Antibody variants against a Nitrospirota oxidase-domain protein

The target is the pyridoxamine 5'-phosphate oxidase putative domain-containing protein from Nitrospirota.

Target sequence: MIPPSIVELLQTGVSVVVGTRDAALMPECTRAWGIQVGKDRASVTIFLTEAISQQTLRNLKDNGRIAVSCTRPTDHVACQVKGIVRKIRSATKREAEHSRVWHREFAGELVAIGVPAALCEAWITEPALAVEIDVTEVYHQTPGPGTGERV

Starting antibody, heavy chain variable domain (HC) and light chain variable domain (LC), each numbered sequentially: VH: QVHLVQSGSELKKPGASVKVSCKASGYKSIPPYIKWVRQAPGQGLEWMGWIITDTGEPAYAQGFTGRFVFSLDTSVDTAFLEISSLKTEDTGIYYCATKYYPDDDDDDGYDNSKDVWGRGTLVTVSS VL: QSVLTQPPSASGTPGQSVNISCSGSSSIIRYRAMYWYQQLPGTAPKLLIYRNNLRRSGVPDRFSGSKSDTSASLAISGLRSEDEADYYCATRLHSLRQYLFGGGTKLTVL

In silico complex, binder last:
Amino acid sequence: MIPPSIVELLQTGVSVVVGTRDAALMPECTRAWGIQVGKDRASVTIFLTEAISQQTLRNLKDNGRIAVSCTRPTDHVACQVKGIVRKIRSATKREAEHSRVWHREFAGELVAIGVPAALCEAWITEPALAVEIDVTEVYHQTPGPGTGERV
Amino acid sequence: QVHLVQSGSELKKPGASVKVSCKASGYKSIPPYIKWVRQAPGQGLEWMGWIITDTGEPAYAQGFTGRFVFSLDTSVDTAFLEISSLKTEDTGIYYCATKYYPDDDDDDGYDNSKDVWGRGTLVTVSS
Amino acid sequence: QSVLTQPPSASGTPGQSVNISCSGSSSIIRYRAMYWYQQLPGTAPKLLIYRNNLRRSGVPDRFSGSKSDTSASLAISGLRSEDEADYYCATRLHSLRQYLFGGGTKLTVL
């Protein structure tokens, strides 16, 4: 079950990076366009753009194993959520709206640390896929004491 | 029904201390944090800071880093605000607040958080 | 200190529409989710609008939120006497480490 402090982190403009691997354990990394915690705090949904996530989607079809790393740019608070993909489907209109709000919050984090606003806005994409994940492990990844500890 | 129950009004003299309590009840899961908000007489809302419930780590807004202490007693689901060396300008209503995460008819999971506020505790500091 | 600026007062008659503005720098308003609170006399604040324009469950359709790059607005149509209250805009900065309230607007319904 995801701790309250991690739930609050995931509701902010965190970067969302996805790690998967194929059957030969070759790793693949891609960017997701938001994250949403399920009501039971035992699941998360992430959003992918199919065009840039082809190998990730192939890996998930093969074994369903996924790691999601989230980092807040302004203060480096971070976590990793691991799990098994339950379902990959089209994002709903409400989920697309969530992704747009998340993107604005993430851009605000980047601008606050000096990234030019025009650069942040040039890579806005509409997510097409929602990936539902049953969470099995949660880790602190914030630099400092307790980094990498399971929670 | 989710509630934050705050302790009653306090009348204090300058230089004294006060400890305001905020008890959480009716939650299915521990709320993520307790926020503290001050409202001086006839004034607007002023954010004081918060305490994260799973770590007990407080964070204070600028101007609240000295005489103000947030704490928790998780055995009774209660947060505390302690103000030391009270001044007359500390007079006001002190609210605690948190997010409420209902499990009914909420399609957005934790994204559609709802605020829960205590009724406030009036602290009056006068000579 | 970042400031969210609201007019100190607003007024209208029953049935009219009013807008309550909340202005600030584009570094805040453009990027951060905006919230609106209602505080009835003698009570704690109550959240009306979250994430710029979403109404909380139970908030009538006559309340709506919008924003531009430097300003957010709370619109109240079909004013009623029970709408007489103080209204605050708010946002979170650096996620949950800092919260910012506007100065408040006292709405009078005449």

None of these binders has been made or tested; the structures are computed, and every effect on binding is a prediction.

1. Does the variant with LC tyrosine 31 to lysine, LC arginine 51 to histidine and LC serine 95 to asparagine outperform the baseline, here the starting antibody, at binding? In CDR-L1, Tyr31 packs against the target's Ala107, Gly108 and Val111 and hydrogen-bonds to its Glu121. In CDR-L2, Arg51 hydrogen-bonds to target His98 and packs on Val101. Ser95, in CDR-L3, only grazes target Arg72 and Glu109.
Prediction: No, it underperforms by a wide margin, and the baseline stays. The model finds no dependable placement for this variant, so there are no new contacts to read. Lysine's loss of the aromatic ring may matter, but the three mutations cannot be separated.

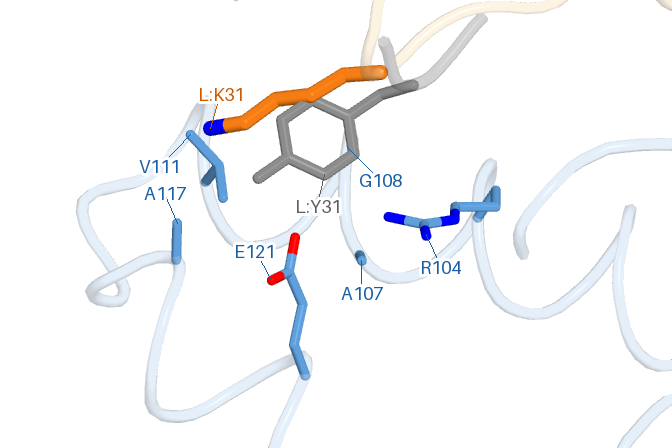
LC tyrosine 31 to lysine, laid onto the earlier design's pose, with target Arg104, Ala107, Gly108, Val111, Ala117 and Glu121; old side chain gray, new one orange, target residues blue. These views use one predicted model apiece and draw its polar contacts as dashes; only those that persist from model to model count as bonds in the text.

2. Is it correct to say that the LC arginine 30 to alanine variant outperforms the baseline in binding the target? Arg30, in CDR-L1, forms a salt bridge with target Glu121 but also sits near Arg104, a like charge.
Prediction: Incorrect; performance is about on par, and the baseline stays. Ala30 keeps only a backbone hydrogen bond to target Arg104, and neighboring LC Tyr31 loses its bond to Glu121. Losing the salt bridge may be offset by relief from the like charge.

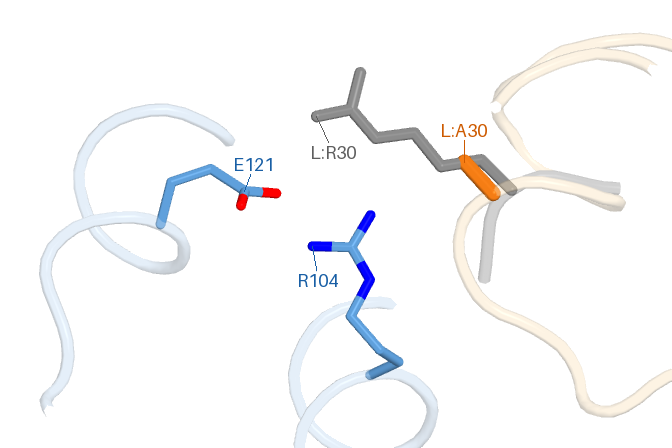
LC arginine 30 to alanine, with target Arg104 and Glu121.

3. Is predicted binding lower or higher after HC tyrosine 110 to isoleucine and LC arginine 32 to leucine? Tyr110, in CDR-H3, packs on the target's Val7, Val37, Lys39 and Arg41, and its backbone hydrogen-bonds to Gln11. Arg32, in CDR-L1, makes a salt bridge with target Glu109.
Prediction: Lower, so the baseline stays. Ile110 still packs on Val7, Val37 and Arg41, now also on Gln11, but leaves Lys39. Leu32 has no steady contact with the target, and LC Ala33 loses a backbone hydrogen bond to Glu105. The smaller, non-aromatic isoleucine may fill this patch less well, though the leucine could share the blame.

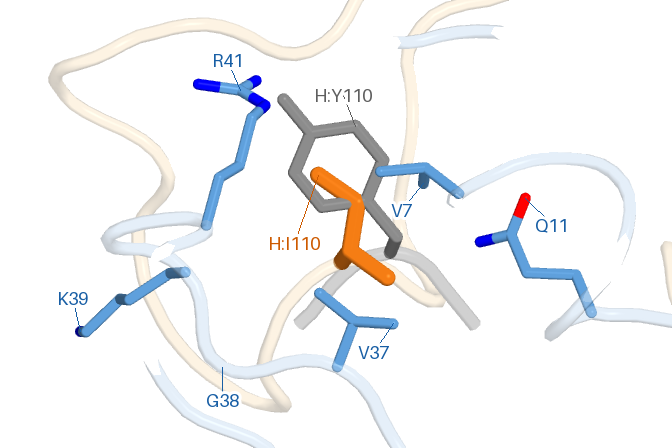
HC tyrosine 110 to isoleucine, with target Val7, Gln11, Val37, Gly38, Lys39 and Arg41.

4. I would like to ask, if you don't mind, whether HC aspartate 111 to glycine is bad news for the binding of the binder. Asp111, in CDR-H3, hydrogen-bonds to the target's Gln36 and His98.
Prediction: No, it is neither good nor bad news, and the baseline stays. Gly111 has no side chain to replace those bonds and only brushes target Gln11. The two lost polar contacts probably contribute little overall.

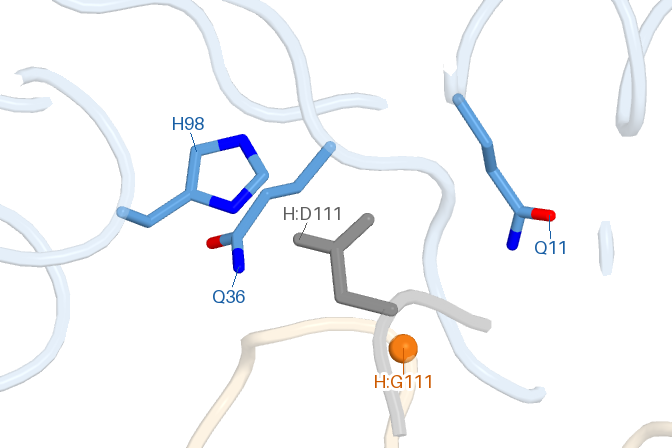
HC aspartate 111 to glycine, with target Gln11, Gln36 and His98.

5. Does the variant with HC glycine 109 to asparagine and LC arginine 30 to tyrosine outperform the baseline at binding? Gly109, in CDR-H3, lightly touches target Val37 and Lys39. Arg30 has the mixed surroundings seen in trial 2: Glu121 as a partner, Arg104 as a like charge.
Prediction: Yes, it outperforms, and becomes the new baseline. Asn109 packs on target Gln36, while Tyr30 packs on Arg104 and Glu121 and hydrogen-bonds to Glu121. HC Asp107 and Asp108 gain backbone hydrogen bonds to Lys39, although Asp108 gives up its salt bridge with Arg94. Tyrosine plausibly adds contact surface without the like charge, but the mutations' shares are unknown.

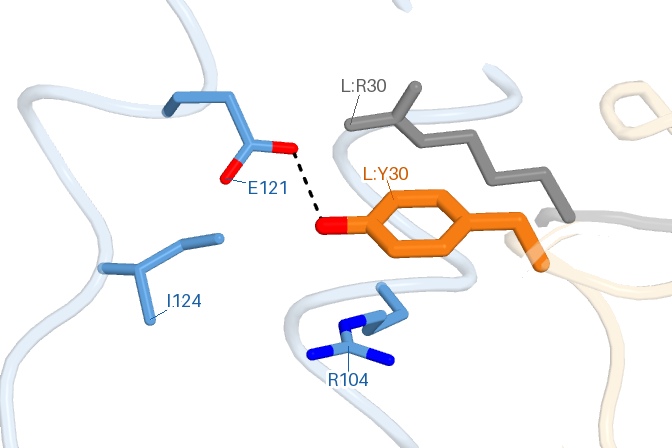
LC arginine 30 to tyrosine, with target Arg104, Glu121 and Ile124.

6. Is it correct to say that the variant with HC serine 29 to glycine and LC tyrosine 31 to proline outperforms the baseline in binding the target? Ser29, in CDR-H1, lightly touches target Arg41. Tyr31 now packs on the target's Arg104, Ala107 and Gly108 and shares a backbone-to-backbone hydrogen bond with Glu105.
Prediction: Incorrect; it underperforms badly, and the baseline stays. Again the model offers no trustworthy pose, hence no new contacts. Proline lacks tyrosine's aromatic ring, a likely cost, but the pair was not split.

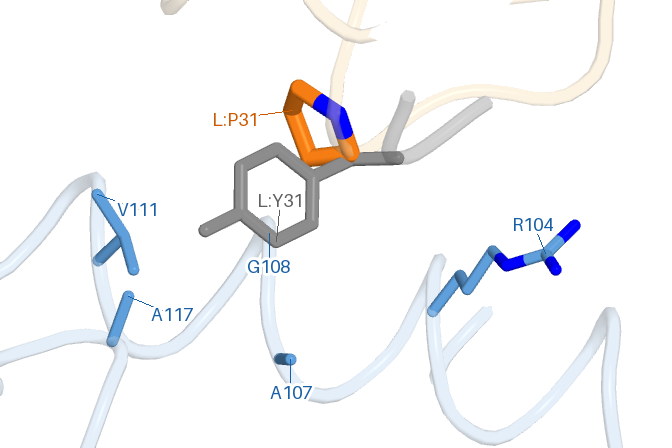
LC tyrosine 31 to proline, with target Arg104, Ala107, Gly108, Val111 and Ala117.

7. Is predicted binding lower or higher after LC alanine 33 to serine, LC histidine 94 to proline and LC serine 95 to glycine? In CDR-L1, Ala33 makes a backbone hydrogen bond to target Glu105. In CDR-L3, His94 packs on Thr74 and Glu109, and Ser95 skims Arg72, Asp75 and Glu109.
Prediction: Neither; it is essentially the same, and the baseline stays. Ser33 keeps the backbone bond and adds another to Glu105, Pro94 shifts to Ala112, and Gly95 gains a backbone hydrogen bond to Glu109. HC Asp107, however, loses its backbone bond to Lys39. Gains and losses may simply cancel.

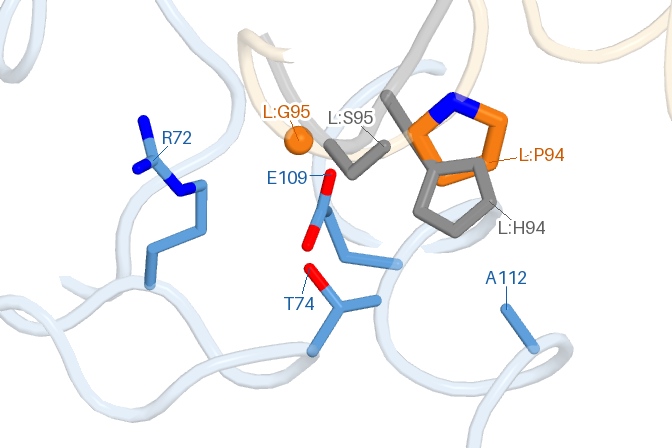
LC histidine 94 to proline and LC serine 95 to glycine, with target Arg72, Thr74, Glu109 and Ala112.

8. I would like to ask, if you don't mind, whether HC tyrosine 101 to leucine with LC leucine 54 to asparagine is bad news for the binding of the binder. Tyr101, in CDR-H3, packs on target Lys39; Leu54, in CDR-L2, slightly touches Arg94 and Glu97.
Prediction: No, it is neither good nor bad news, and the baseline stays. Leu101 makes no steady contact and Asn54 merely touches Arg94, while HC Asp104 gains a backbone hydrogen bond to Lys39. Both sites appear to be tolerant edges of the interface.

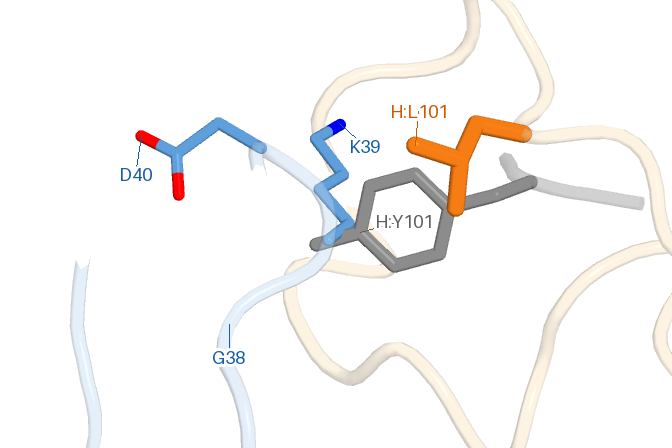
HC tyrosine 101 to leucine, with target Gly38, Lys39 and Asp40.

9. Does the variant with HC tyrosine 110 to glutamine and LC tyrosine 31 to aspartate outperform the baseline at binding? Tyr110 packs on the target's Val7, Val37, Lys39 and Arg41, with a backbone-to-backbone hydrogen bond to Val37. Tyr31 packs on Arg104, Ala107 and Gly108 and pairs with Glu105 through the backbone.
Prediction: No, it underperforms by far, and the baseline stays. No reliable pose emerges. Two aromatic rings give way to polar or charged groups beside largely nonpolar neighbors, a probable cause, though neither mutation is isolated.

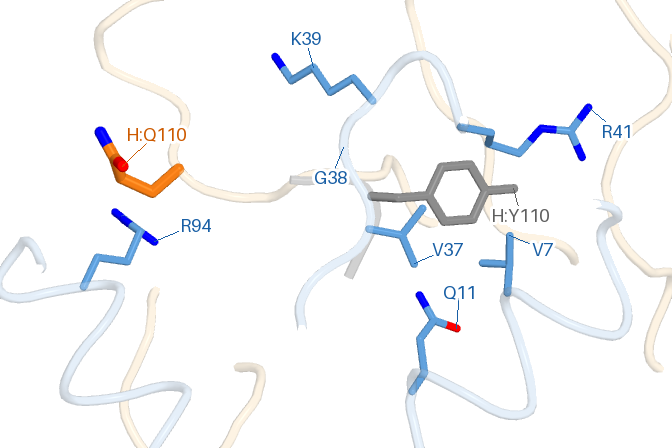
HC tyrosine 110 to glutamine, laid onto the earlier design's pose, with target Val7, Gln11, Val37, Gly38, Lys39, Arg41 and Arg94.

10. Is it correct to say that the variant with HC proline 32 to tryptophan, HC isoleucine 52 to valine and HC aspartate 107 to methionine outperforms the baseline in binding the target? Pro32 (CDR-H1) packs on target Pro4, and Ile52 (CDR-H2) on Ser5. Asp107 (CDR-H3) makes a salt bridge with Arg94 and a backbone hydrogen bond to Lys39.
Prediction: Incorrect; it underperforms, and the baseline stays. Trp32 reaches Val7 as well as Pro4, and Val52 keeps Ser5, but Met107 has no steady contact. Uncharged methionine cannot pair with Arg94, which may outweigh the tryptophan's gain.

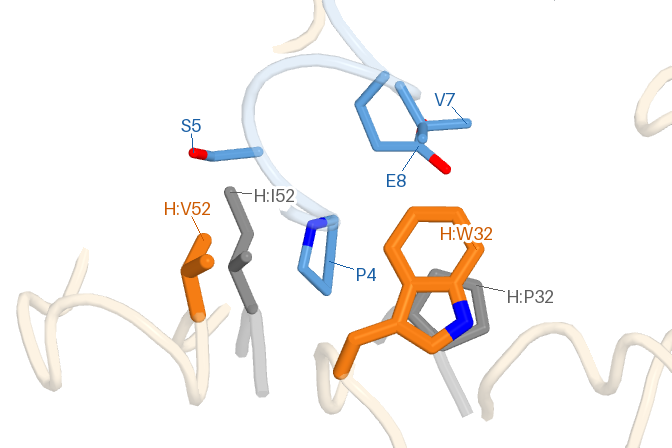
HC proline 32 to tryptophan and HC isoleucine 52 to valine, with target Pro4, Ser5, Val7 and Glu8.

11. Is predicted binding lower or higher after LC arginine 32 to valine, LC serine 95 to glycine and LC leucine 96 to asparagine? Arg32 holds its salt bridge with target Glu109, Ser95 lightly touches Arg72, Asp75 and Glu109, and Leu96, in CDR-L3, has no steady contact.
Prediction: Higher, making this the new baseline. Yet Val32 and Asn96 lack steady contacts, and Gly95 only grazes Thr74 and Ala112. On the heavy chain, Ser29 bonds to Arg41, Tyr101 packs on Val7 and Tyr110 on Gln36, while Ile52 and Asp54 lose contacts with Ser5 and Pro4. These contacts do not clearly explain the gain.

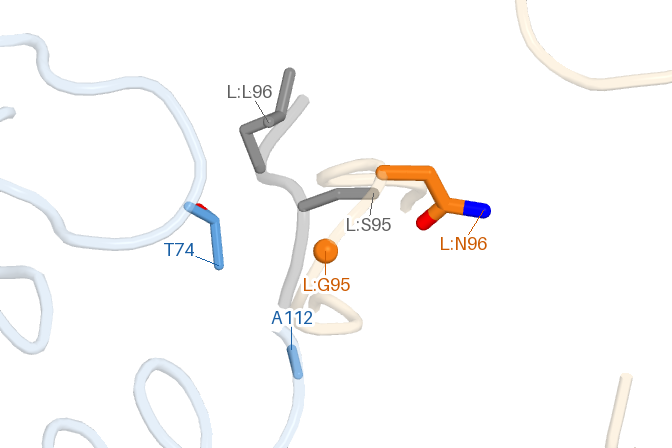
LC serine 95 to glycine and LC leucine 96 to asparagine, the old binder laid onto the new pose, with target Thr74 and Ala112.

12. I would like to ask, if you don't mind, whether HC aspartate 103 to asparagine with LC arginine 92 to threonine is bad news for the binding of the binder. Asp103 (CDR-H3) lightly touches target Arg41, and Arg92 (CDR-L3) lightly touches Thr12.
Prediction: No, it is neither good nor bad news, and the baseline stays. Asn103 hydrogen-bonds to Arg41, but HC Ser29 loses its own bond there, and Thr92 has no steady contact. One polar contact seems to replace another.

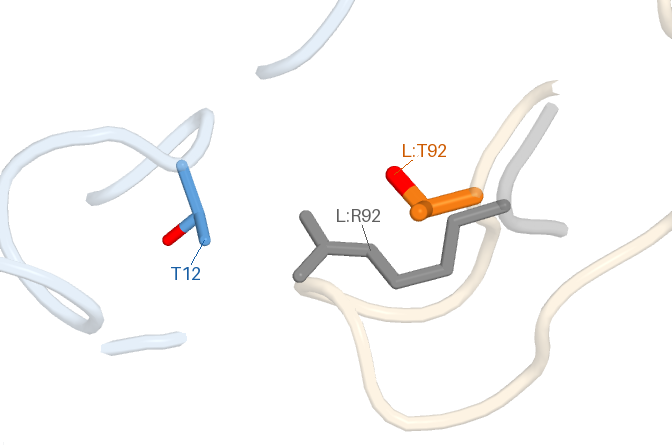
LC arginine 92 to threonine, with target Thr12.

13. Does the LC asparagine 52 to isoleucine variant outperform the baseline at binding? Asn52, in CDR-L2, barely reaches target Val101.
Prediction: No, it underperforms by a large margin, and the baseline stays. Ile52 has no steady contact. HC Trp50, Ile52 and Asp54 gain packing on Glu8, Ser5 and Pro4, while HC Ser29, Tyr101 and Tyr110 lose contacts. Such a large drop is not explained by these changes.

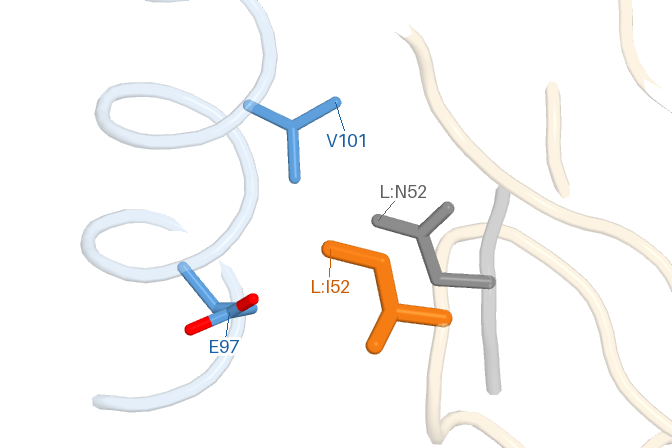
LC asparagine 52 to isoleucine, with target Glu97 and Val101.

14. Is it correct to say that the HC asparagine 109 to tyrosine variant outperforms the baseline in binding the target? Asn109 only lightly touches target Lys39 and Arg94.
Prediction: Correct; it outperforms the baseline and replaces it. Tyr109 packs on target Gln36, Thr45 and Glu95 and hydrogen-bonds to Thr45 and Glu95. HC Ile52 and Asp54 also regain contacts with Ser5 and Pro4. The larger aromatic side chain, with its polar hydroxyl, likely suits this mixed surface.

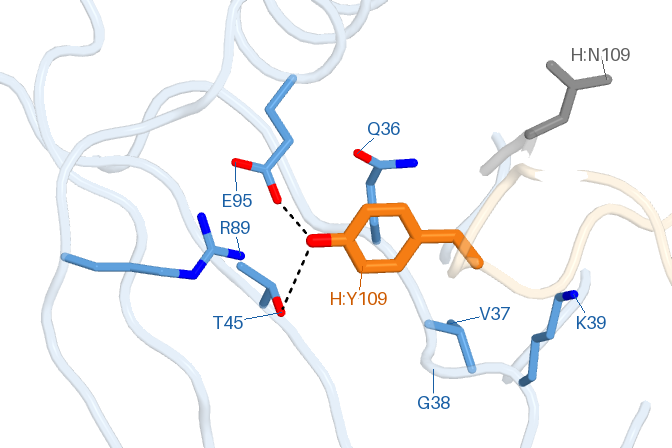
HC asparagine 109 to tyrosine, the old binder laid onto the new pose, with target Gln36, Val37, Gly38, Lys39, Thr45, Arg89 and Glu95.

The variant from trial 14 is the best overall, predicted to bind far better than the starting antibody. It carries HC Tyr109 and LC Tyr30, Val32, Gly95 and Asn96.

Final antibody, HC and LC: VH: QVHLVQSGSELKKPGASVKVSCKASGYKSIPPYIKWVRQAPGQGLEWMGWIITDTGEPAYAQGFTGRFVFSLDTSVDTAFLEISSLKTEDTGIYYCATKYYPDDDDDDYYDNSKDVWGRGTLVTVSS VL: QSVLTQPPSASGTPGQSVNISCSGSSSIIYYVAMYWYQQLPGTAPKLLIYRNNLRRSGVPDRFSGSKSDTSASLAISGLRSEDEADYYCATRLHGNRQYLFGGGTKLTVL

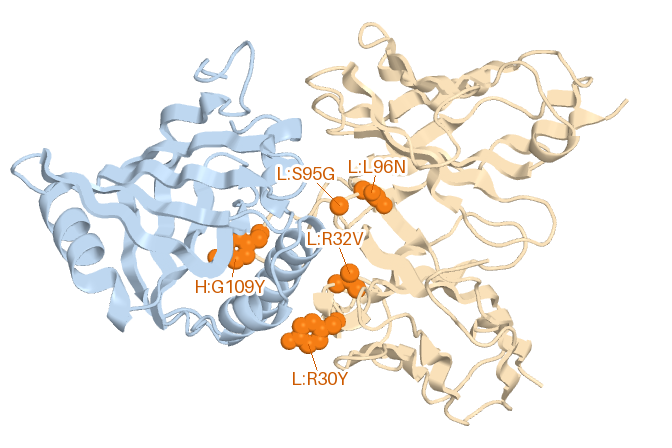
The whole final complex, target pale blue and binder pale orange, with the side chains that differ from the start as orange spheres.

What this target wants from a binder

The predictions favor aromatic side chains at the core. HC 109 has the clearest case: tyrosine beats asparagine there in a single-mutation comparison. HC 110 also appears to want tyrosine, against the target's Val7, Val37, Lys39 and Arg41; isoleucine and glutamine both appear in losing variants, though never alone. LC 31 looks similar: lysine, proline and aspartate all accompany large losses, always with other mutations. At LC 30, alanine matches arginine, and tyrosine appears in a winning pair.

Acidic side chains suit HC 107, facing target Arg94, and HC 54, near Ser5, although HC 54 was never varied and HC 107 only within a trio. LC Asn52 is best left alone, since isoleucine there is predicted to be very costly. LC 32 needs no charge: its salt bridge disappears in a winning trio. Avoid judging a mutation by contact gains alone, because trials 11 and 13 show predicted binding and visible contacts parting ways.